# Substitutions in a minibinder against a Jannaschia DUF6455 protein

The target is the DUF6455 domain-containing protein from Jannaschia.

Target sequence: MSRPHPMGDTRTHLMLFRTMAAQTGADTLRAFEEGTLDADGWVDAVERCRDCRWVEGCQRFLARPAEGRKAVPQDCANADLLREIVLPG

Starting binder: VSKKIREEIDKIIREVIDELSEEVDEEFKDVYKEFGEMVIRRAFRRIFRKLKKNGKEFTIETLKKHRKSIQKEAKAILKRVIKRLKKRR

Predicted structure:
Amino acid sequence: MSRPHPMGDTRTHLMLFRTMAAQTGADTLRAFEEGTLDADGWVDAVERCRDCRWVEGCQRFLARPAEGRKAVPQDCANADLLREIVLPG
Amino acid sequence: VSKKIREEIDKIIREVIDELSEEVDEEFKDVYKEFGEMVIRRAFRRIFRKLKKNGKEFTIETLKKHRKSIQKEAKAILKRVIKRLKKRR
């Protein structure tokens, strides 16, 4: 990695994270209500998304039509979090 | 939760977020919209569970009665979240 890349703006990455959660079936409201995702965890997720180097791929993934839930993409900076929220169901 | 109660919750969320975000920098207004809704919905769910545990009914008057306290809680949580996000601008 020859140069750091700038962090993405908060507004864009809030939208990307919300949309990724929605399309993969990760119910972040339920996770927050149950306490498995707290305010610090939510901020951590936004900051990881802002640091993401896969933004163009993320946007292409989100743009693809699908009839049901999409599998959490491995390249998403929040992949582990989103899989945890989707599972145990 | 009935459709009428759900519609009143949605109205309260819109009004509280508008009031809280009025003096917030434009770049963070989306944080209030995205995360503030989650905080307020969790607060109403907590009240619902407490009333159910005590055999009491969850009504529109309950929503109006608790609005001020919910707004205070949401404001405090959102201030903490914004402070964290500003550290990583």

All structures and binding effects here are computed predictions, not measurements.

## Design 1: D30H+V31I+M38G+R88K

The predicted effect of D30H+V31I+M38G+R88K is strongly negative, so the starting binder remains the template, the best design so far. Binder M38 lies against target T28, L29 and F32, and glycine gives up nearly all of that packing, besides being a poor helix former. H30 loses the salt bridge to target R11, and K88 puts a positive charge near target R50, although I31 adds contact with target L14. The blame cannot be assigned to any single substitution.

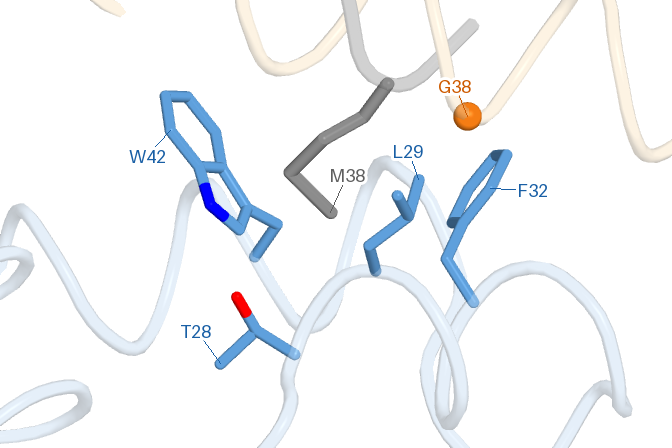
M38G near target T28, L29, F32 and W42, with the old side chain in gray, the new residue in orange and target residues in blue. Throughout, dashed lines are the polar contacts of just the one model drawn; some don't hold up in repeat predictions, and the text doesn't count them.

## Design 2: R88N

R88N leaves the modelled interaction about the same and is not kept. In the binder's third helix, R88 forms salt bridges with target E47 and D51. Asparagine loses them but hydrogen-bonds to target E47 and still touches target M7, suggesting that the charge is dispensable here.

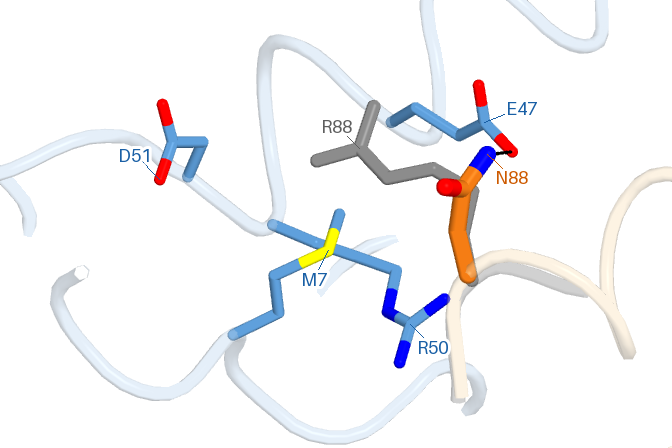
R88N beside target M7, E47, R50 and D51.

## Design 3: E34V

E34V is computed to be favorable and becomes part of the template. In the binder's second helix, E34 rests against target L14 and R18 and forms a salt bridge with the latter. Valine gives up the bridge, keeps the packing and also reaches target M15. A nonpolar side chain probably suits this patch because leucine, methionine and the carbon stem of arginine offer a largely hydrophobic surface.

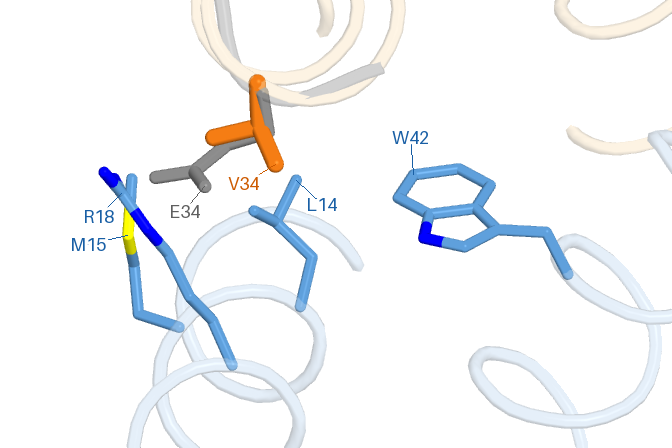
E34V with target L14, M15, R18 and W42.

## Design 4: D30E

With D30E the predicted effect is neutral, and the template keeps D30. The longer glutamate still lies against target R11 and M15 but no longer forms a salt bridge with R11. That charge pair appears to contribute little by itself.

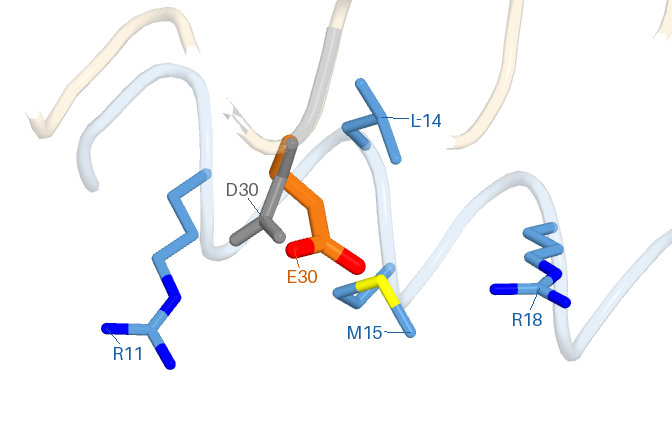
D30E near target R11, L14, M15 and R18.

## Design 5: E26D+R42K+R84Q+R88K

The modelled interaction gets weaker with E26D+R42K+R84Q+R88K, and the set is dropped. Binder R84 pairs with the target's acidic D40, D44 and E47 and leans on target V43, whereas glutamine makes only a hydrogen bond to D40. Binder D26 and K88 lose salt bridges to target R11 and D51, respectively, while K42 stays against target F32 and E33. The losses at position 84 are a plausible cause, though this design does not isolate them.

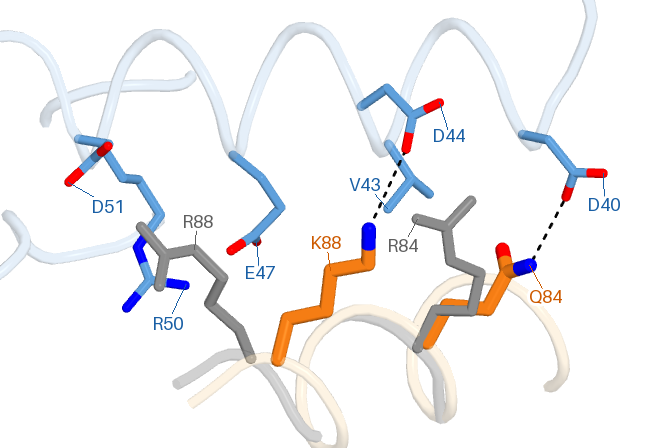
R84Q+R88K with target D40, V43, D44, E47, R50 and D51.

## Design 6: R84K

R84K alone is computed to be unfavorable, so arginine stays. Lysine preserves the salt bridge to target D40 but loses those to D44 and E47, along with the hydrogen bond to the D40 backbone and the contact with target V43. Positive charge alone seems insufficient. Arginine's broad guanidinium group can engage several partners at once, which neither lysine nor glutamine achieves here.

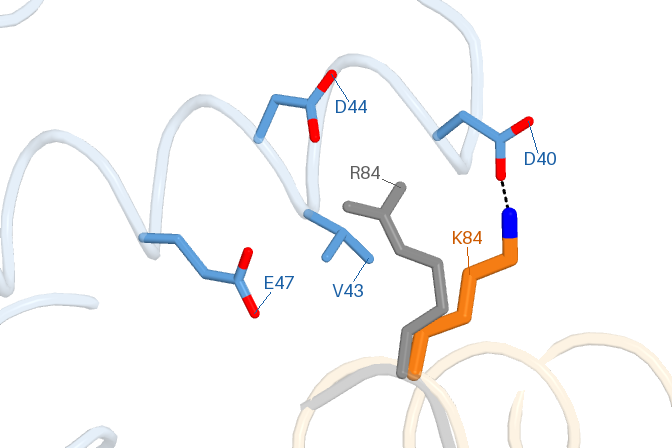
R84K facing target D40, V43, D44 and E47.

## Design 7: V1L+F35L+E61A+L85F

For V1L+F35L+E61A+L85F the predicted effect is positive, and all four substitutions join E34V in the template. Binder L85 touches only target V43, while phenylalanine spreads across target T10, W42, V43, V46 and E47. L35 keeps contact with target F32 and W42 but no longer reaches A39. Binder positions 1 and 61 make no lasting contact before or after. Fuller packing by the F85 ring is the likeliest explanation, but the gain belongs to the set as a whole.

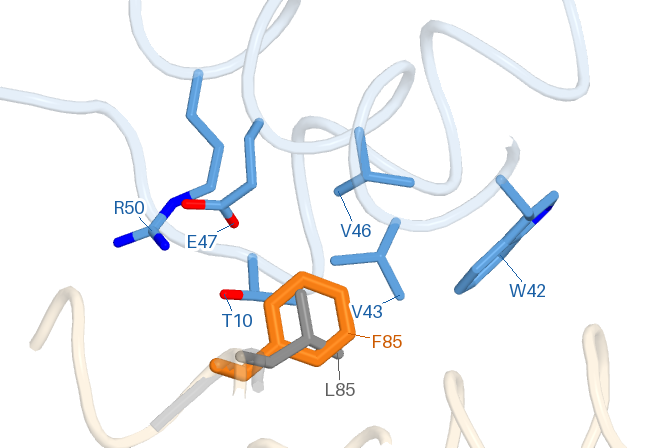
L85F among target T10, W42, V43, V46, E47 and R50.

## Design 8: R80K

R80K makes essentially no difference to predicted binding and is not adopted. Binder R80 forms a salt bridge with target D40, while lysine makes no persistent contact. The same exchange is costly one helical turn away at position 84, so R80 appears to be the more peripheral arginine.

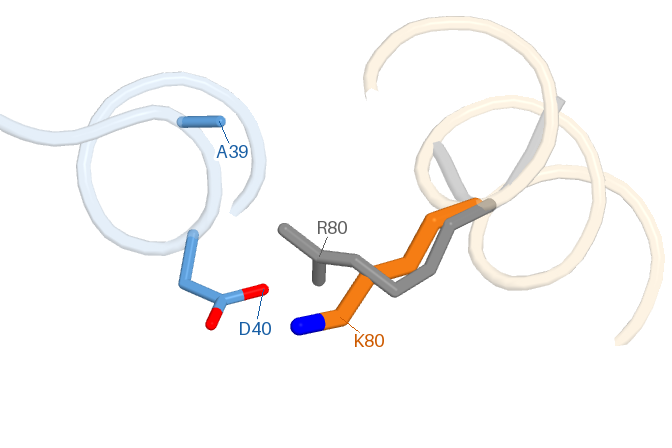
R80K near target A39 and D40.

## Design 9: E26D+L35Q+R42D+R80K

E26D+L35Q+R42D+R80K is computed to be highly unfavorable, and the template stands. The binder cannot be placed reliably on the target, so any explanation rests on the old contacts. L35Q would bring a polar amide against target F32 and W42, and R42D would put a negative charge beside target E33. Either could be disruptive. E26D and R80K alter the partners of target R11 and D40, though R80K alone is tolerated.

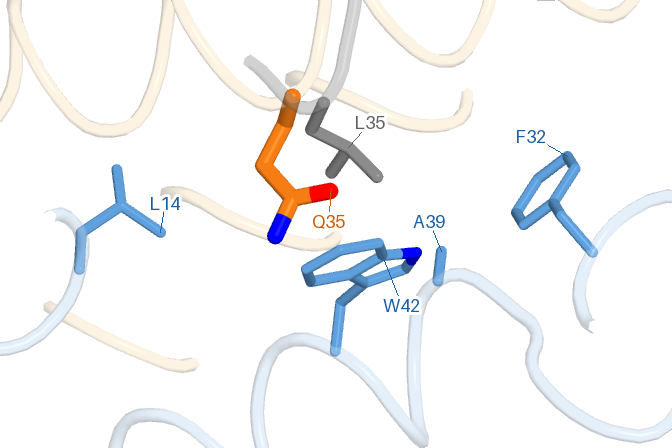
L35Q with target L14, F32, A39 and W42.

## Design 10: R45E+R80E+F85L+R88M

With R45E+R80E+F85L+R88M the modelled interaction gets much weaker, and nothing is carried forward. Binder E45 sits near target E33, where like charges should repel. Returning position 85 to leucine shrinks its broad contact to target V43 alone, while E80 and M88 lose salt bridges to target D40 and E47. Poorer packing and a more negative binder facing an acidic surface probably act together.

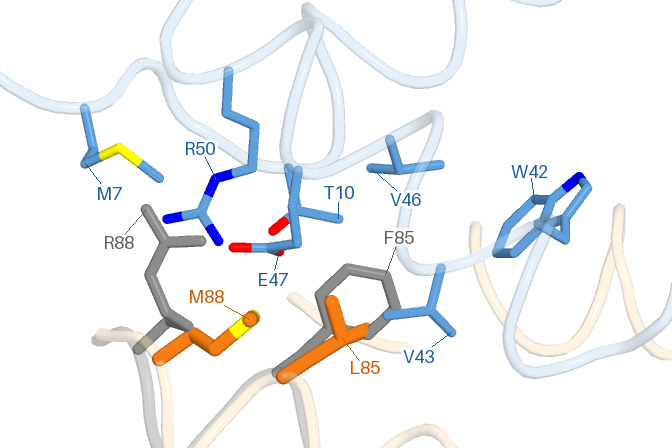
F85L+R88M near target M7, T10, W42, V43, V46, E47 and R50.

## Design 11: K29I

K29I is computed to be neutral, leaving the template as it is. Binder K29, in the second helix, has no stable partner on the target, and isoleucine only grazes target R11. Added hydrophobicity presumably brings little when there is so little surface within reach to cover.

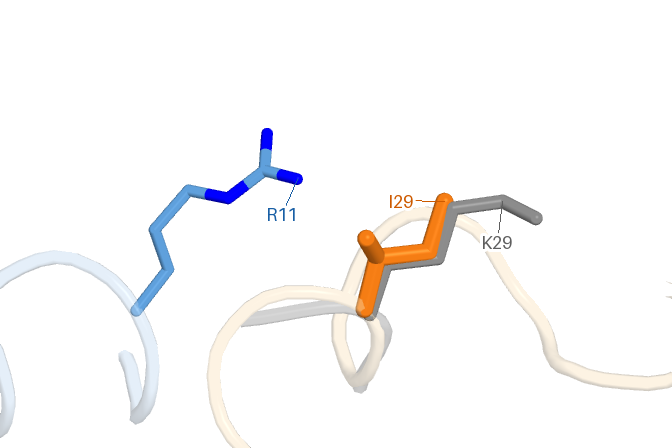
K29I beside target R11.

## Design 12: E8A

Predicted binding is about the same with E8A, which is not retained. Position 8 lies in the binder's first helix, and neither glutamate nor alanine engages the target, consistent with the lack of effect.

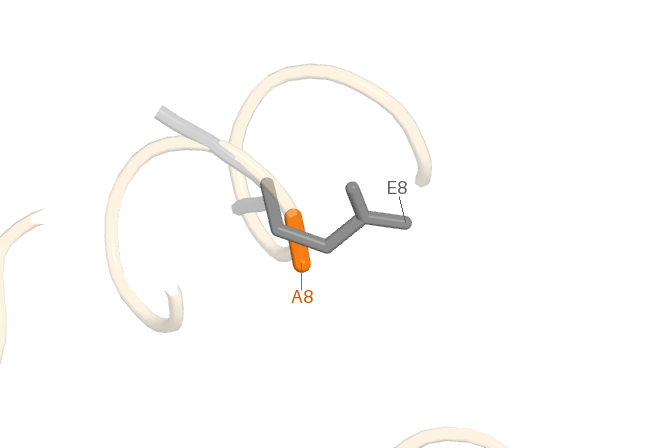
E8A, with no target residue near enough to show.

## Design 13: E26W+M38H+R42Y+R88Y

E26W+M38H+R42Y+R88Y has a large negative predicted effect and is discarded. Binder W26 and Y88 touch target R11 and E47, respectively, without the former salt bridges. Y42 stays against target F32 and E33, and H38 keeps methionine's neighbors while adding a hydrogen bond to target T28. With so much retained, the contacts do not explain the size of the drop. A polar histidine in a hydrophobic site, or rigid rings replacing flexible chains, may contribute.

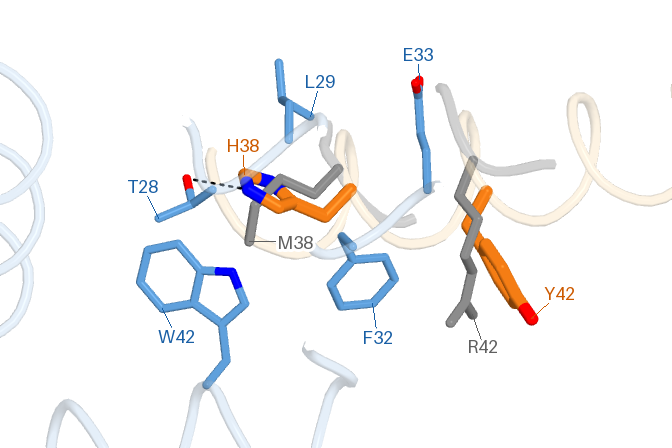
M38H+R42Y with target T28, L29, F32, E33 and W42.

## Design 14: E27K+D30S+R45P+R88G

The computed outcome of E27K+D30S+R45P+R88G is very unfavorable, so the template is unchanged. No dependable bound arrangement emerges, leaving the causes uncertain. Near target R11, the binder loses the acidic E27 and D30 and gains a lysine that could repel it. Proline at position 45, which faces target E33 in the template, could distort the second helix because it lacks a backbone NH. Glycine at 88 removes the side chain that meets target E47.

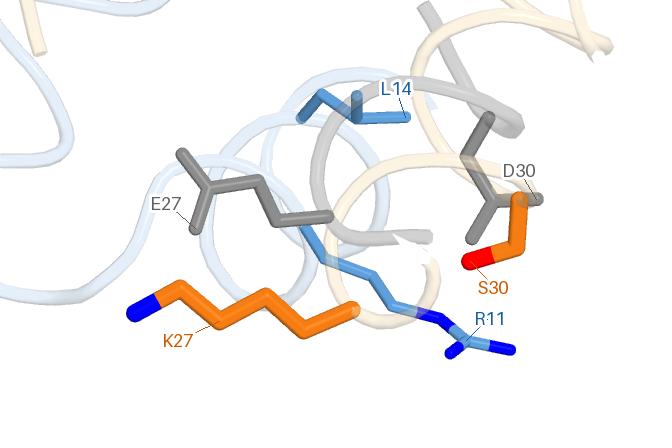
E27K+D30S near target R11 and L14, with the variant superimposed on the template's pose.

## Design 15: E26D

On its own, E26D has a neutral predicted effect and is not kept. Binder E26 forms a salt bridge with target R11, and the shorter aspartate loses steady contact altogether. This bridge also seems expendable, which points to the accompanying substitutions as the likelier trouble in designs 5 and 9.

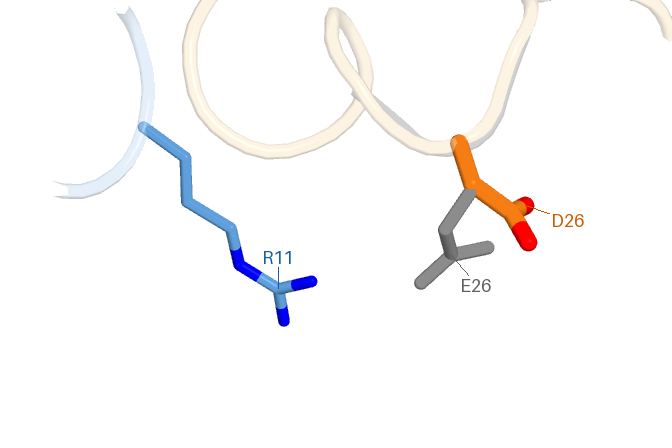
E26D near target R11.

## Design 16: V34T

V34T makes the modelled interaction weaker, so valine stays. In the current template, V34 nestles against target L14, R18 and W42. Threonine keeps the latter contacts but loses L14, as does binder D30. The two side chains are similar in shape, with a hydroxyl replacing a methyl group, so polarity is the probable cause. That reading also fits valine's advantage over glutamate here.

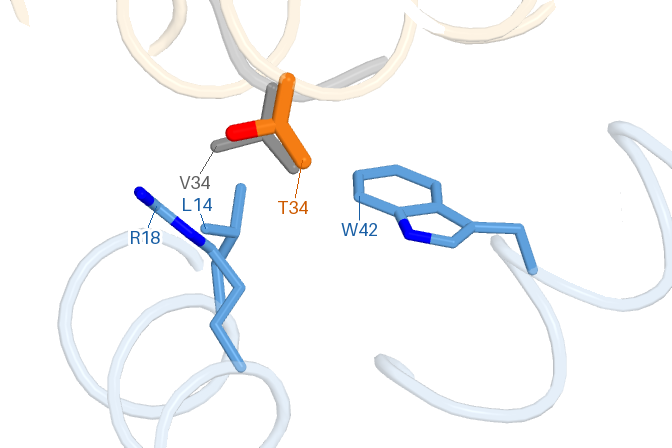
V34T with target L14, R18 and W42.

## Design 17: M38Q+R41Y+R42M+V81L

M38Q+R41Y+R42M+V81L is computed to be strongly unfavorable and is not adopted. Binder Q38 keeps target W42 but loses T28, L29 and F32, and Y41 no longer meets target L29. M42 settles against target L29, F32 and W42, while L81 stays on target V43. The binder as a whole moves, and its D30 and V31 lose packing. The loss of methionine's nonpolar fit may drive the rearrangement, but the substitutions cannot be separated.

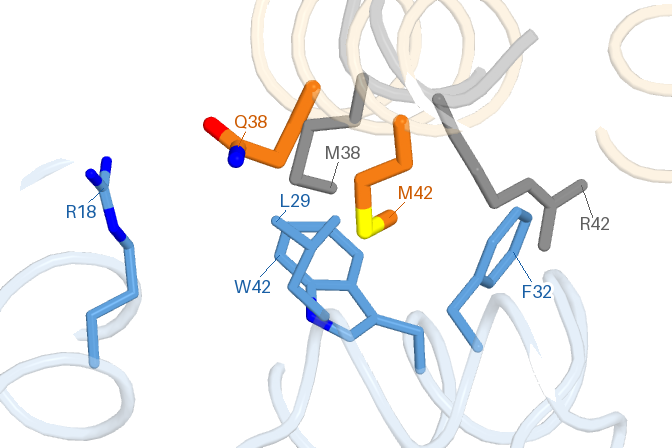
M38Q+R42M near target R18, L29, F32 and W42, with the old binder superimposed on the new pose.

## The resulting binder: V1L+E34V+F35L+E61A+L85F

Design 7 is the best overall, with stronger predicted binding than the starting binder and a confidently modelled interface.

Final sequence: LSKKIREEIDKIIREVIDELSEEVDEEFKDVYKVLGEMVIRRAFRRIFRKLKKNGKEFTIATLKKHRKSIQKEAKAILKRVIKRFKKRR

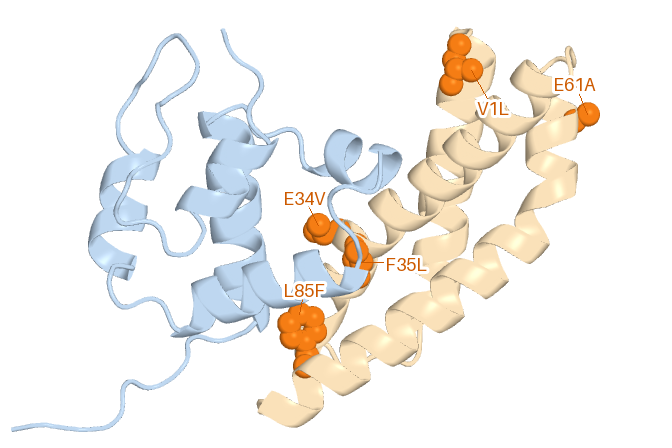
The final complex, with the target in pale blue, the binder in pale orange and side chains that differ from the start as orange spheres.

## What the predictions favor

The predictions favor a hydrophobic center built from the binder's second and third helices. Binder V31, V34, L35, M38 and V39 cover the surface formed by target L14, L29, F32 and W42, while V81 and F85 cover the region around target V43. Position 34 gives the clearest evidence, preferring nonpolar valine to glutamate or threonine. Support for an aromatic ring at 85, a hydrophobic residue at 35 and methionine at 38 is less direct, since it comes only from combined substitutions.

Among charged binder residues, the clearest preference is for arginine at 84, facing target D40 and D44, where even lysine falls short. The salt bridges from binder positions 26, 30, 80 and 88 can each be lost singly at little predicted cost, and positions 8 and 29 tolerate the substitutions tried.

The combined substitutions also suggest what to avoid: glycine or polar side chains in the hydrophobic center, acidic residues at binder positions 42 and 45 beside target E33, positive charge near target R11, and proline within the second helix.